# Side-chain replacements in a minibinder against a polyketide cyclase family protein

The target was a polyketide cyclase/dehydrase/lipid transport protein from Mycobacteriales.

Target sequence: MERLPYIDQYSRIVTADRERTWAALLRSMCRDPDDLRTAPAGFAVGEINPPRRLTFEGHHRFSRYALVFSLSEAESGRTALTAESRAEFPGVAGRVYRALVIGSGGHRVMVRRLLRRIATAAERSPA

Starting binder sequence: PLTVAGLRSPGGGRYLVRAFRRSVREAARRATGLAAVDEAHRRLRRHLSPDYLEALDEVFADPAFREWVLRLMRQ

The two are predicted to dock like this:
Amino acid sequence: MERLPYIDQYSRIVTADRERTWAALLRSMCRDPDDLRTAPAGFAVGEINPPRRLTFEGHHRFSRYALVFSLSEAESGRTALTAESRAEFPGVAGRVYRALVIGSGGHRVMVRRLLRRIATAAERSPA
Amino acid sequence: PLTVAGLRSPGGGRYLVRAFRRSVREAARRATGLAAVDEAHRRLRRHLSPDYLEALDEVFADPAFREWVLRLMRQ
């Protein structure tokens, strides 16, 4: 399958190790963290490489898209959590949609909120 | 043509982006819920040439997009 065009990525440091951050990622994204078929509406799980990488893919009228989470070790036993967005936006409606969602900064806001939620969940979990 | 600002202005995509941000902000001051989304749609339509209005209306008709705008307003 052809790789979707790169859009952007955002990272944050999570004060939790990679395993705890991975568990929090699953809890935040899936209704049942033990069942990846329970991915959020509009997404299906693509590639998965625990505890390092989890890809969600989807499509709707204006876009085909992927959201790739990557977890790497950071100093002091913390985790660098990155969300990479890839997407295409076909046609005139797609270009309008891209401008409103991506160009406006709204997508950035929503992804950064998501990363904060995952980080908070990881940091609050007992070891 | 009603306006060609979006097509002929330097940074045409940036003009649409600025118009969207302004429209969302103003609509959120004047209404709540999906009514605010409708108000933002109406305000943004004033800034687009006829060539793009059909596409804009199609995007704003999508329920998922409407909910996304509403969530953006709640920030």

Every structure and every change in binding described here was predicted by computation rather than measured.

## Binder helix 5 and the neighboring loop

The first variant carried Q75R, and its predicted affinity for the target was greatly reduced. Gln75, at the binder's C terminus, had only grazed the target's Val109 and Arg113. Arginine there may have been repelled by the positive charge of Arg113, but the variant could not be placed reliably on the target, so this explanation is tentative. The starting sequence remained the working design.

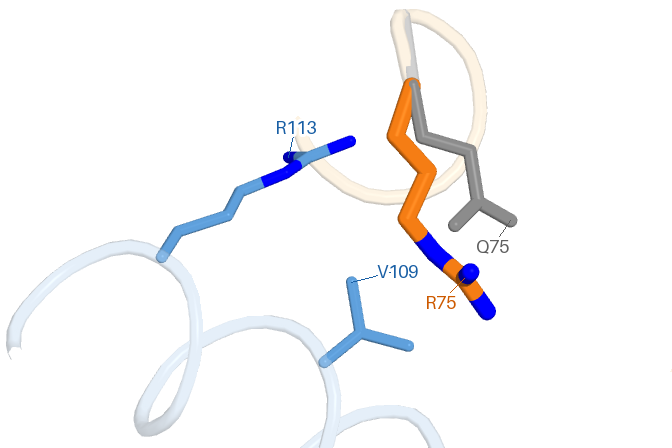
Q75R near target Val109 and Arg113, with the variant laid onto the earlier pose, the old side chain in gray, the new one in orange and target residues in blue. These views use one predicted model apiece and draw its polar contacts as dashes; the text counts only contacts that most of the models share.

The replacement R71E, in helix 5, was predicted to strengthen binding. The binder's Arg71 had made only glancing contact with target Met110 and Arg113, whereas Glu71 rested against Met110 and formed a salt bridge with Arg113. Exchanging a like charge for an opposite one probably helped, as did the closer packing, even though binder Arg8 now lay near the similarly charged target Arg95. R71E entered the working design.

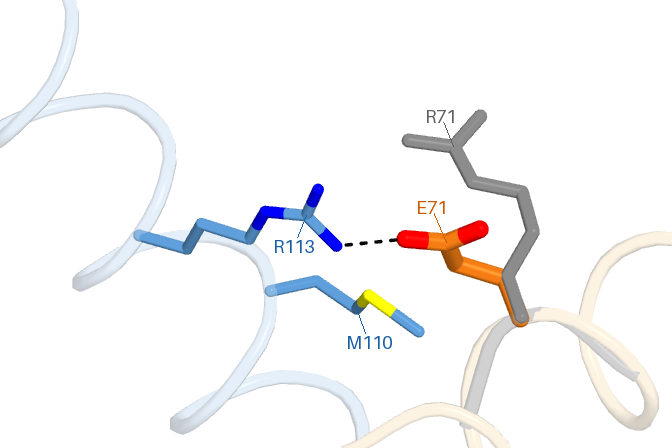
R71E beside target Met110 and Arg113.

With L16M in helix 2 and W68A in helix 5, the modelled grip on the target was much looser than before. The binder's Trp68 had covered target Leu100, Val101, Gly106 and Met110, while Ala68 made no lasting contact. Binder residue 16 kept target Leu100 but traded Ala99 for Val96. Elsewhere, binder Val59 reached target Val96, and binder Glu71 lost its packing against Met110. Stripping a large ring from a hydrophobic patch was the likeliest cause, although neither replacement was tested alone. Both were discarded.

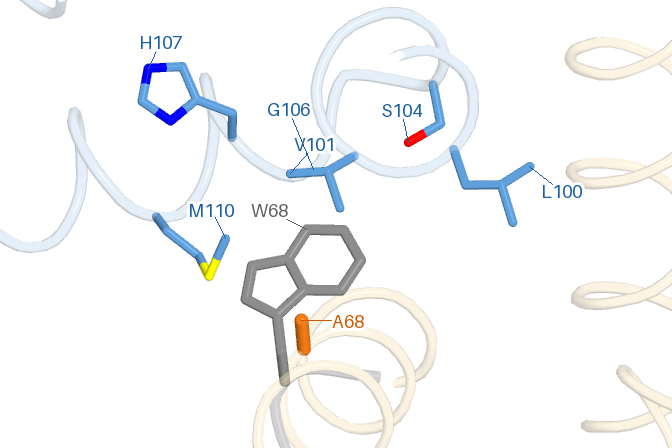
W68A with target Leu100, Val101, Gly106 and Met110.

Pairing S9T, in a loop, with W68F gave an improvement in computed affinity over the working design. Neither serine nor threonine at binder position 9 touched the target consistently. Phe68 kept the same partners as tryptophan, and binder Val59 gained contact with target Val96. The smaller ring evidently sufficed to cover the patch and may have fitted it better, but the gain could not be assigned to either replacement alone. Both were carried forward.

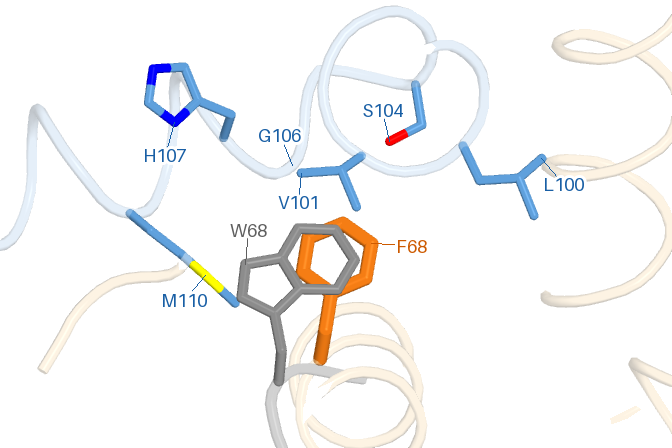
W68F against target Leu100, Val101, Gly106 and Met110.

## The surface around target Leu100

For the binder carrying L56M, in helix 4, predicted association was disfavored relative to the working design. Leu56 had scarcely reached target Val96 and Leu100, and Met56 lay against both, so the contacts did not explain the decline. One possibility is that branched leucine supported the binder's own fold better than flexible methionine. Leu56 was retained.

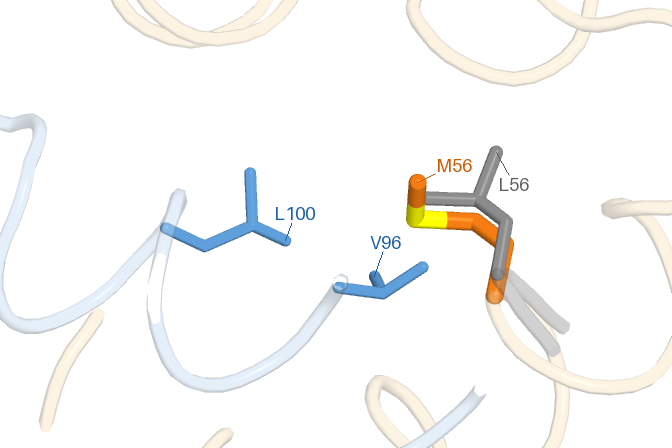
L56M next to target Val96 and Leu100.

With F68Y, the modelled binder appeared to hold the target about as tightly as before. Tyr68 preserved the packing of phenylalanine and added hydrogen bonds to the target's Leu100 backbone and to Ser104. A hydroxyl group gives up bonds to water when it enters an interface, and that cost may have cancelled the benefit. The working design kept Phe68.

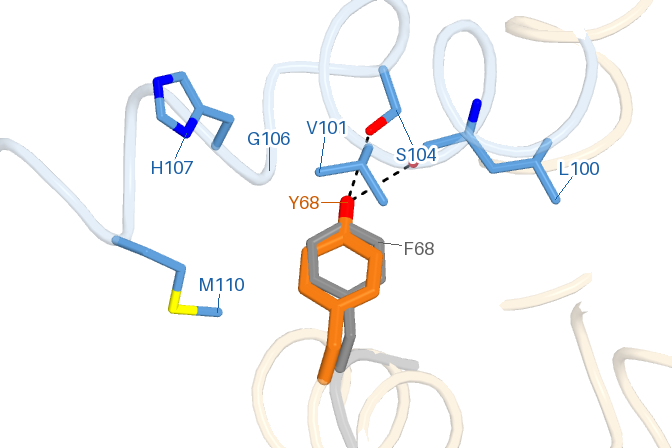
F68Y among target Leu100, Val101, Ser104, Gly106 and Met110.

After F20M, in helix 2, predicted affinity was reduced. The binder's Phe20 had spanned target Leu100 and Ser104, but Met20 reached only Leu100, and binder Val59 lost contact with target Val96. A broad, rigid ring seemed to cover this face of the target helix better than a narrow chain, although both are hydrophobic. Phe20 stayed.

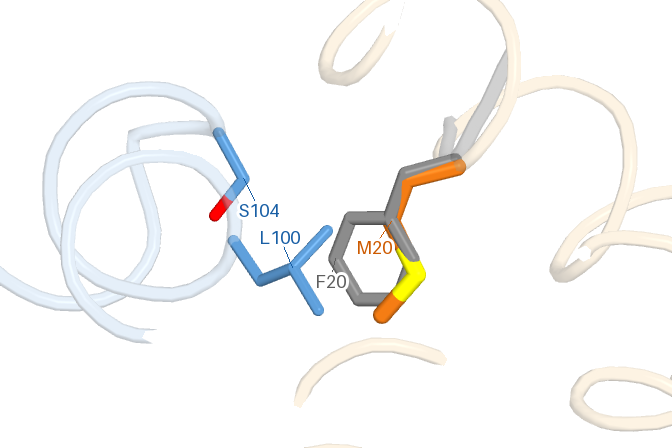
F20M beside target Leu100 and Ser104.

## Target Tyr97 and the Arg61–Phe62 loop

The replacement F65Y, in helix 5, was expected from the modelling to weaken binding greatly. Like phenylalanine, Tyr65 lay against target Tyr97, Leu100 and Val101. The differences arose elsewhere: binder Val17 and Val59 lost target Ala99 and Val96, respectively, while binder Leu72 gained target Met110. The local contacts did not account for so large a decline, though a hydroxyl without a hydrogen-bond partner may have been costly in these nonpolar surroundings. The variant was set aside.

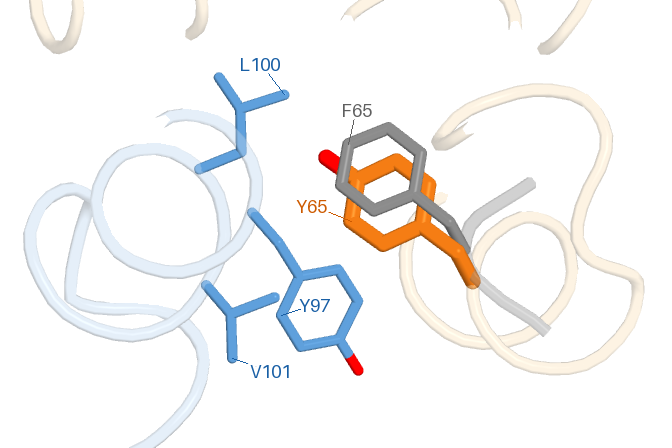
F65Y against target Tyr97, Leu100 and Val101.

The E58L variant's computed grip was neither appreciably tighter nor looser than before. Glu58, in binder helix 4, had touched target Arg61 and Phe62 and formed a salt bridge with the arginine. Leucine kept only the contact with Phe62, and binder Val59 parted from target Val96. The salt bridge may have been worth little, as is common for charge pairs exposed to water, or nonpolar packing may have compensated for it. Glu58 remained.

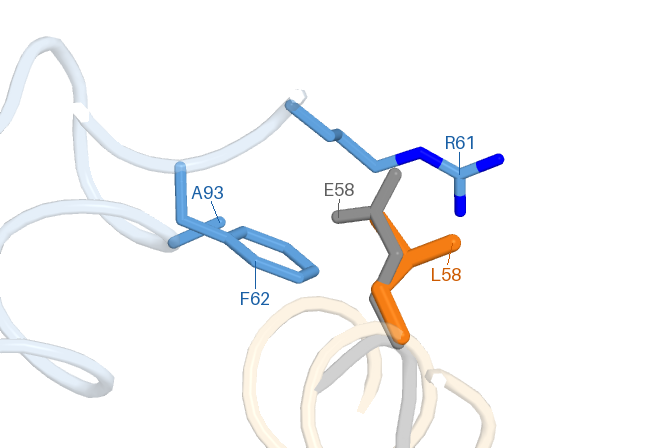
E58L near target Arg61, Phe62 and Ala93.

F65V brought a steep decline in predicted affinity from the working design. The binder's Val65 still touched target Tyr97 but no longer reached Leu100 or Val101, and the binder shifted on the target. Taken with F65Y, this suggested a demanding site, where valine was too short and tyrosine too polar or too long. Phe65 was kept.

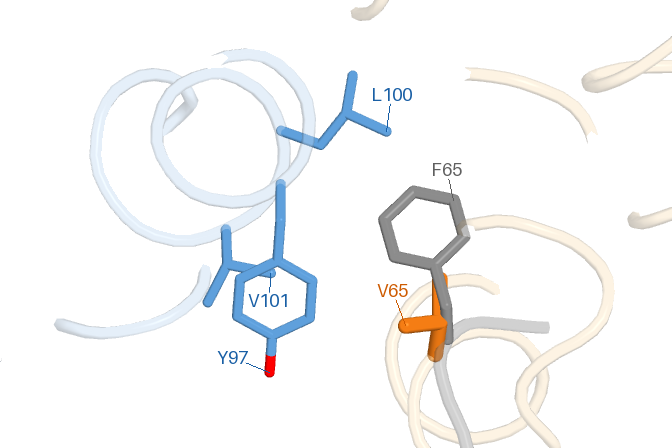
F65V with target Tyr97, Leu100 and Val101.

## Binder helices 1 and 2

For the binder carrying L7Y in helix 1 and F20L in helix 2, computed association was strongly disfavored. Position 7 had no persistent target contact before or after. Leu20 held target Leu100 but lost Ser104, as methionine had. In addition, binder Val17 separated from target Ala99, and binder Leu44 from target Leu100. The pattern again pointed to a need for the ring at position 20, although Tyr7 may have contributed to the loss. Neither replacement was adopted.

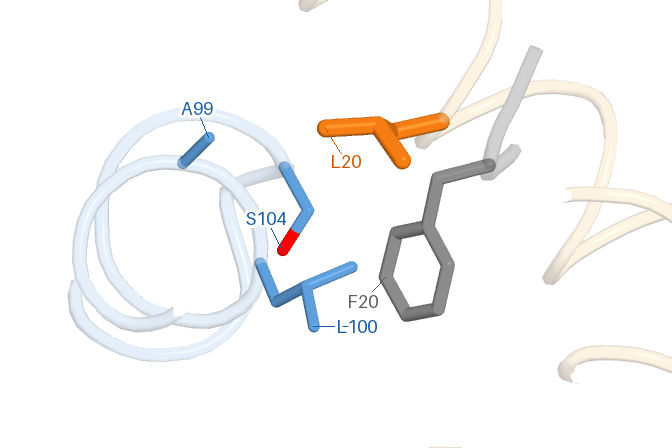
F20L near target Ala99, Leu100 and Ser104.

With A5L, in helix 1, the binder appeared in the predictions to bind about as tightly as the working design. Neither side chain made steady contact with the target, so the added hydrophobic bulk presumably had nothing there to cover. Ala5 was left in place.

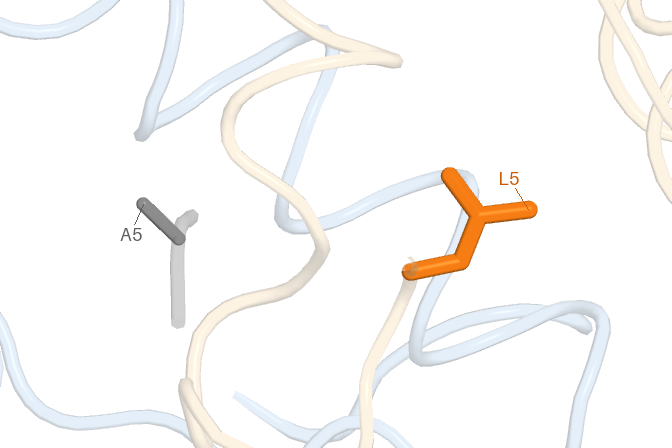
A5L, with the old binder laid onto the new pose and no target residue close enough to be drawn.

Predicted affinity after R8L, also in helix 1, was sharply reduced. In the working design, Arg8 had no stable contact with the target. Leu8 settled against target Arg95, and the binder as a whole moved. The new contact may have come at the expense of a better overall arrangement, but the contacts alone left the cause unclear. Arg8 was retained.

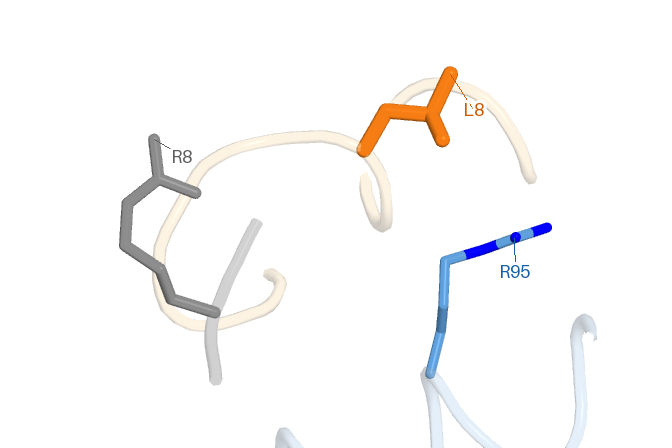
R8L beside target Arg95, with the old binder laid onto the new pose.

## Binder helices 4 and 5

The replacement Y52I, in helix 4, was predicted to strengthen binding. The binder's Tyr52 had leaned on target Val92, whereas Ile52 merely brushed target Val96. Meanwhile helix 1 engaged, with binder Val4 meeting target Val92 and binder Leu7 meeting target Arg95. The benefit was therefore probably indirect, the smaller side chain leaving room for another helix to approach. Ile52 joined the working design.

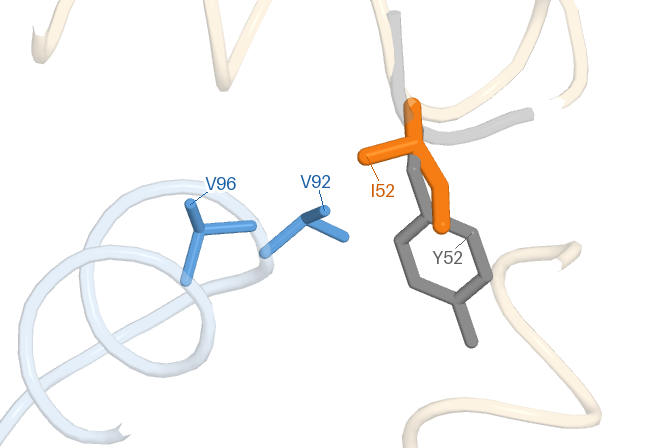
Y52I near target Val92 and Val96.

The V59F variant's modelled grip was far looser than before. Val59, in binder helix 4, had sat against target Phe62 and Tyr97. Phenylalanine kept these and extended to target Ala93, Val96 and Leu100, while binder Glu58 and Gln75 gained packing with target Arg61 and Val109, respectively. However, binder Ala55 lost target Val92, and binder Asp62 lost target Phe62. The ring may have acted as a wedge, making contacts of its own while lifting its neighbors away. Val59 stayed.

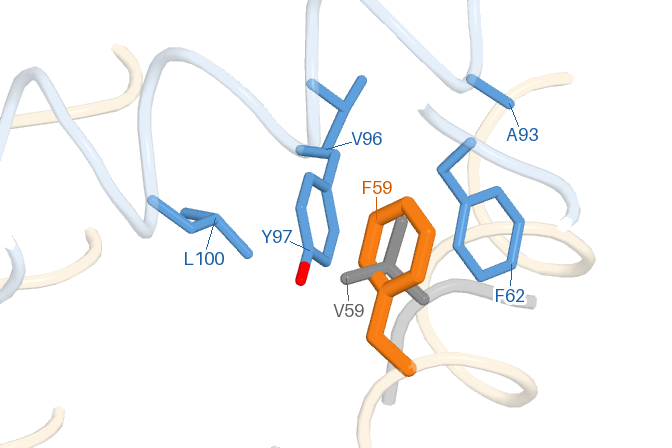
V59F amid target Phe62, Ala93, Val96, Tyr97 and Leu100.

E71M, in helix 5, yielded an improvement in predicted affinity over the working design. Met71 gave up the salt bridge to target Arg113 but lay across target Gly106, Val109 and Met110, where glutamate had packed only against Met110. From arginine to glutamate to methionine, each step increased packing on this patch, suggesting that nonpolar coverage mattered more than charge pairing. Met71 was adopted.

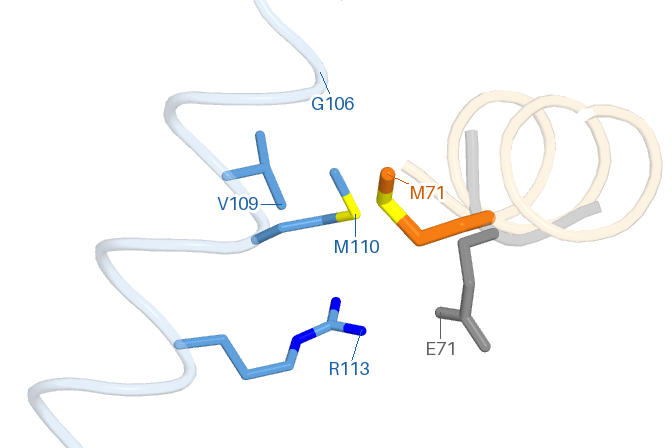
E71M with target Gly106, Val109, Met110 and Arg113.

## The interface as a whole

The best design of the series differed from the start by S9T, Y52I, W68F and R71M. It was predicted to bind far better than the starting binder, and its interface was modelled with confidence.

Final binder sequence: PLTVAGLRTPGGGRYLVRAFRRSVREAARRATGLAAVDEAHRRLRRHLSPDILEALDEVFADPAFREFVLMLMRQ

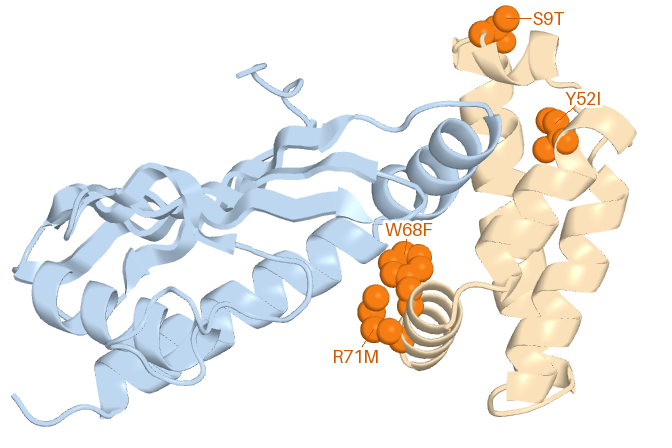
The whole final complex, with the target in pale blue, the binder in pale orange and side chains that differ from the start as orange spheres.

The predictions favored a binder that covered the target's largely hydrophobic helical surface from Val92 to Met110. At the center, binder Phe20, Phe65 and Phe68 surrounded target Leu100, supported by binder Leu16 and Leu44. Positions 20 and 65 preferred phenylalanine to every alternative tried, while position 68 did about equally well with phenylalanine or tyrosine.

Around that center, the favored binder residues were methionine at 71, compact valine at 59, leucine at 56 and isoleucine rather than tyrosine at 52. Polar links seemed less important: the salt bridge from position 58 was dispensable, and hydrogen bonds from position 68 brought no clear gain.

The predictions argued against replacing the central rings with smaller aliphatic side chains, adding a hydroxyl at binder position 65, crowding position 59, or placing leucine at 8 or arginine at 75. They favored nonpolar side chains sized to fit their sites without displacing their neighbors.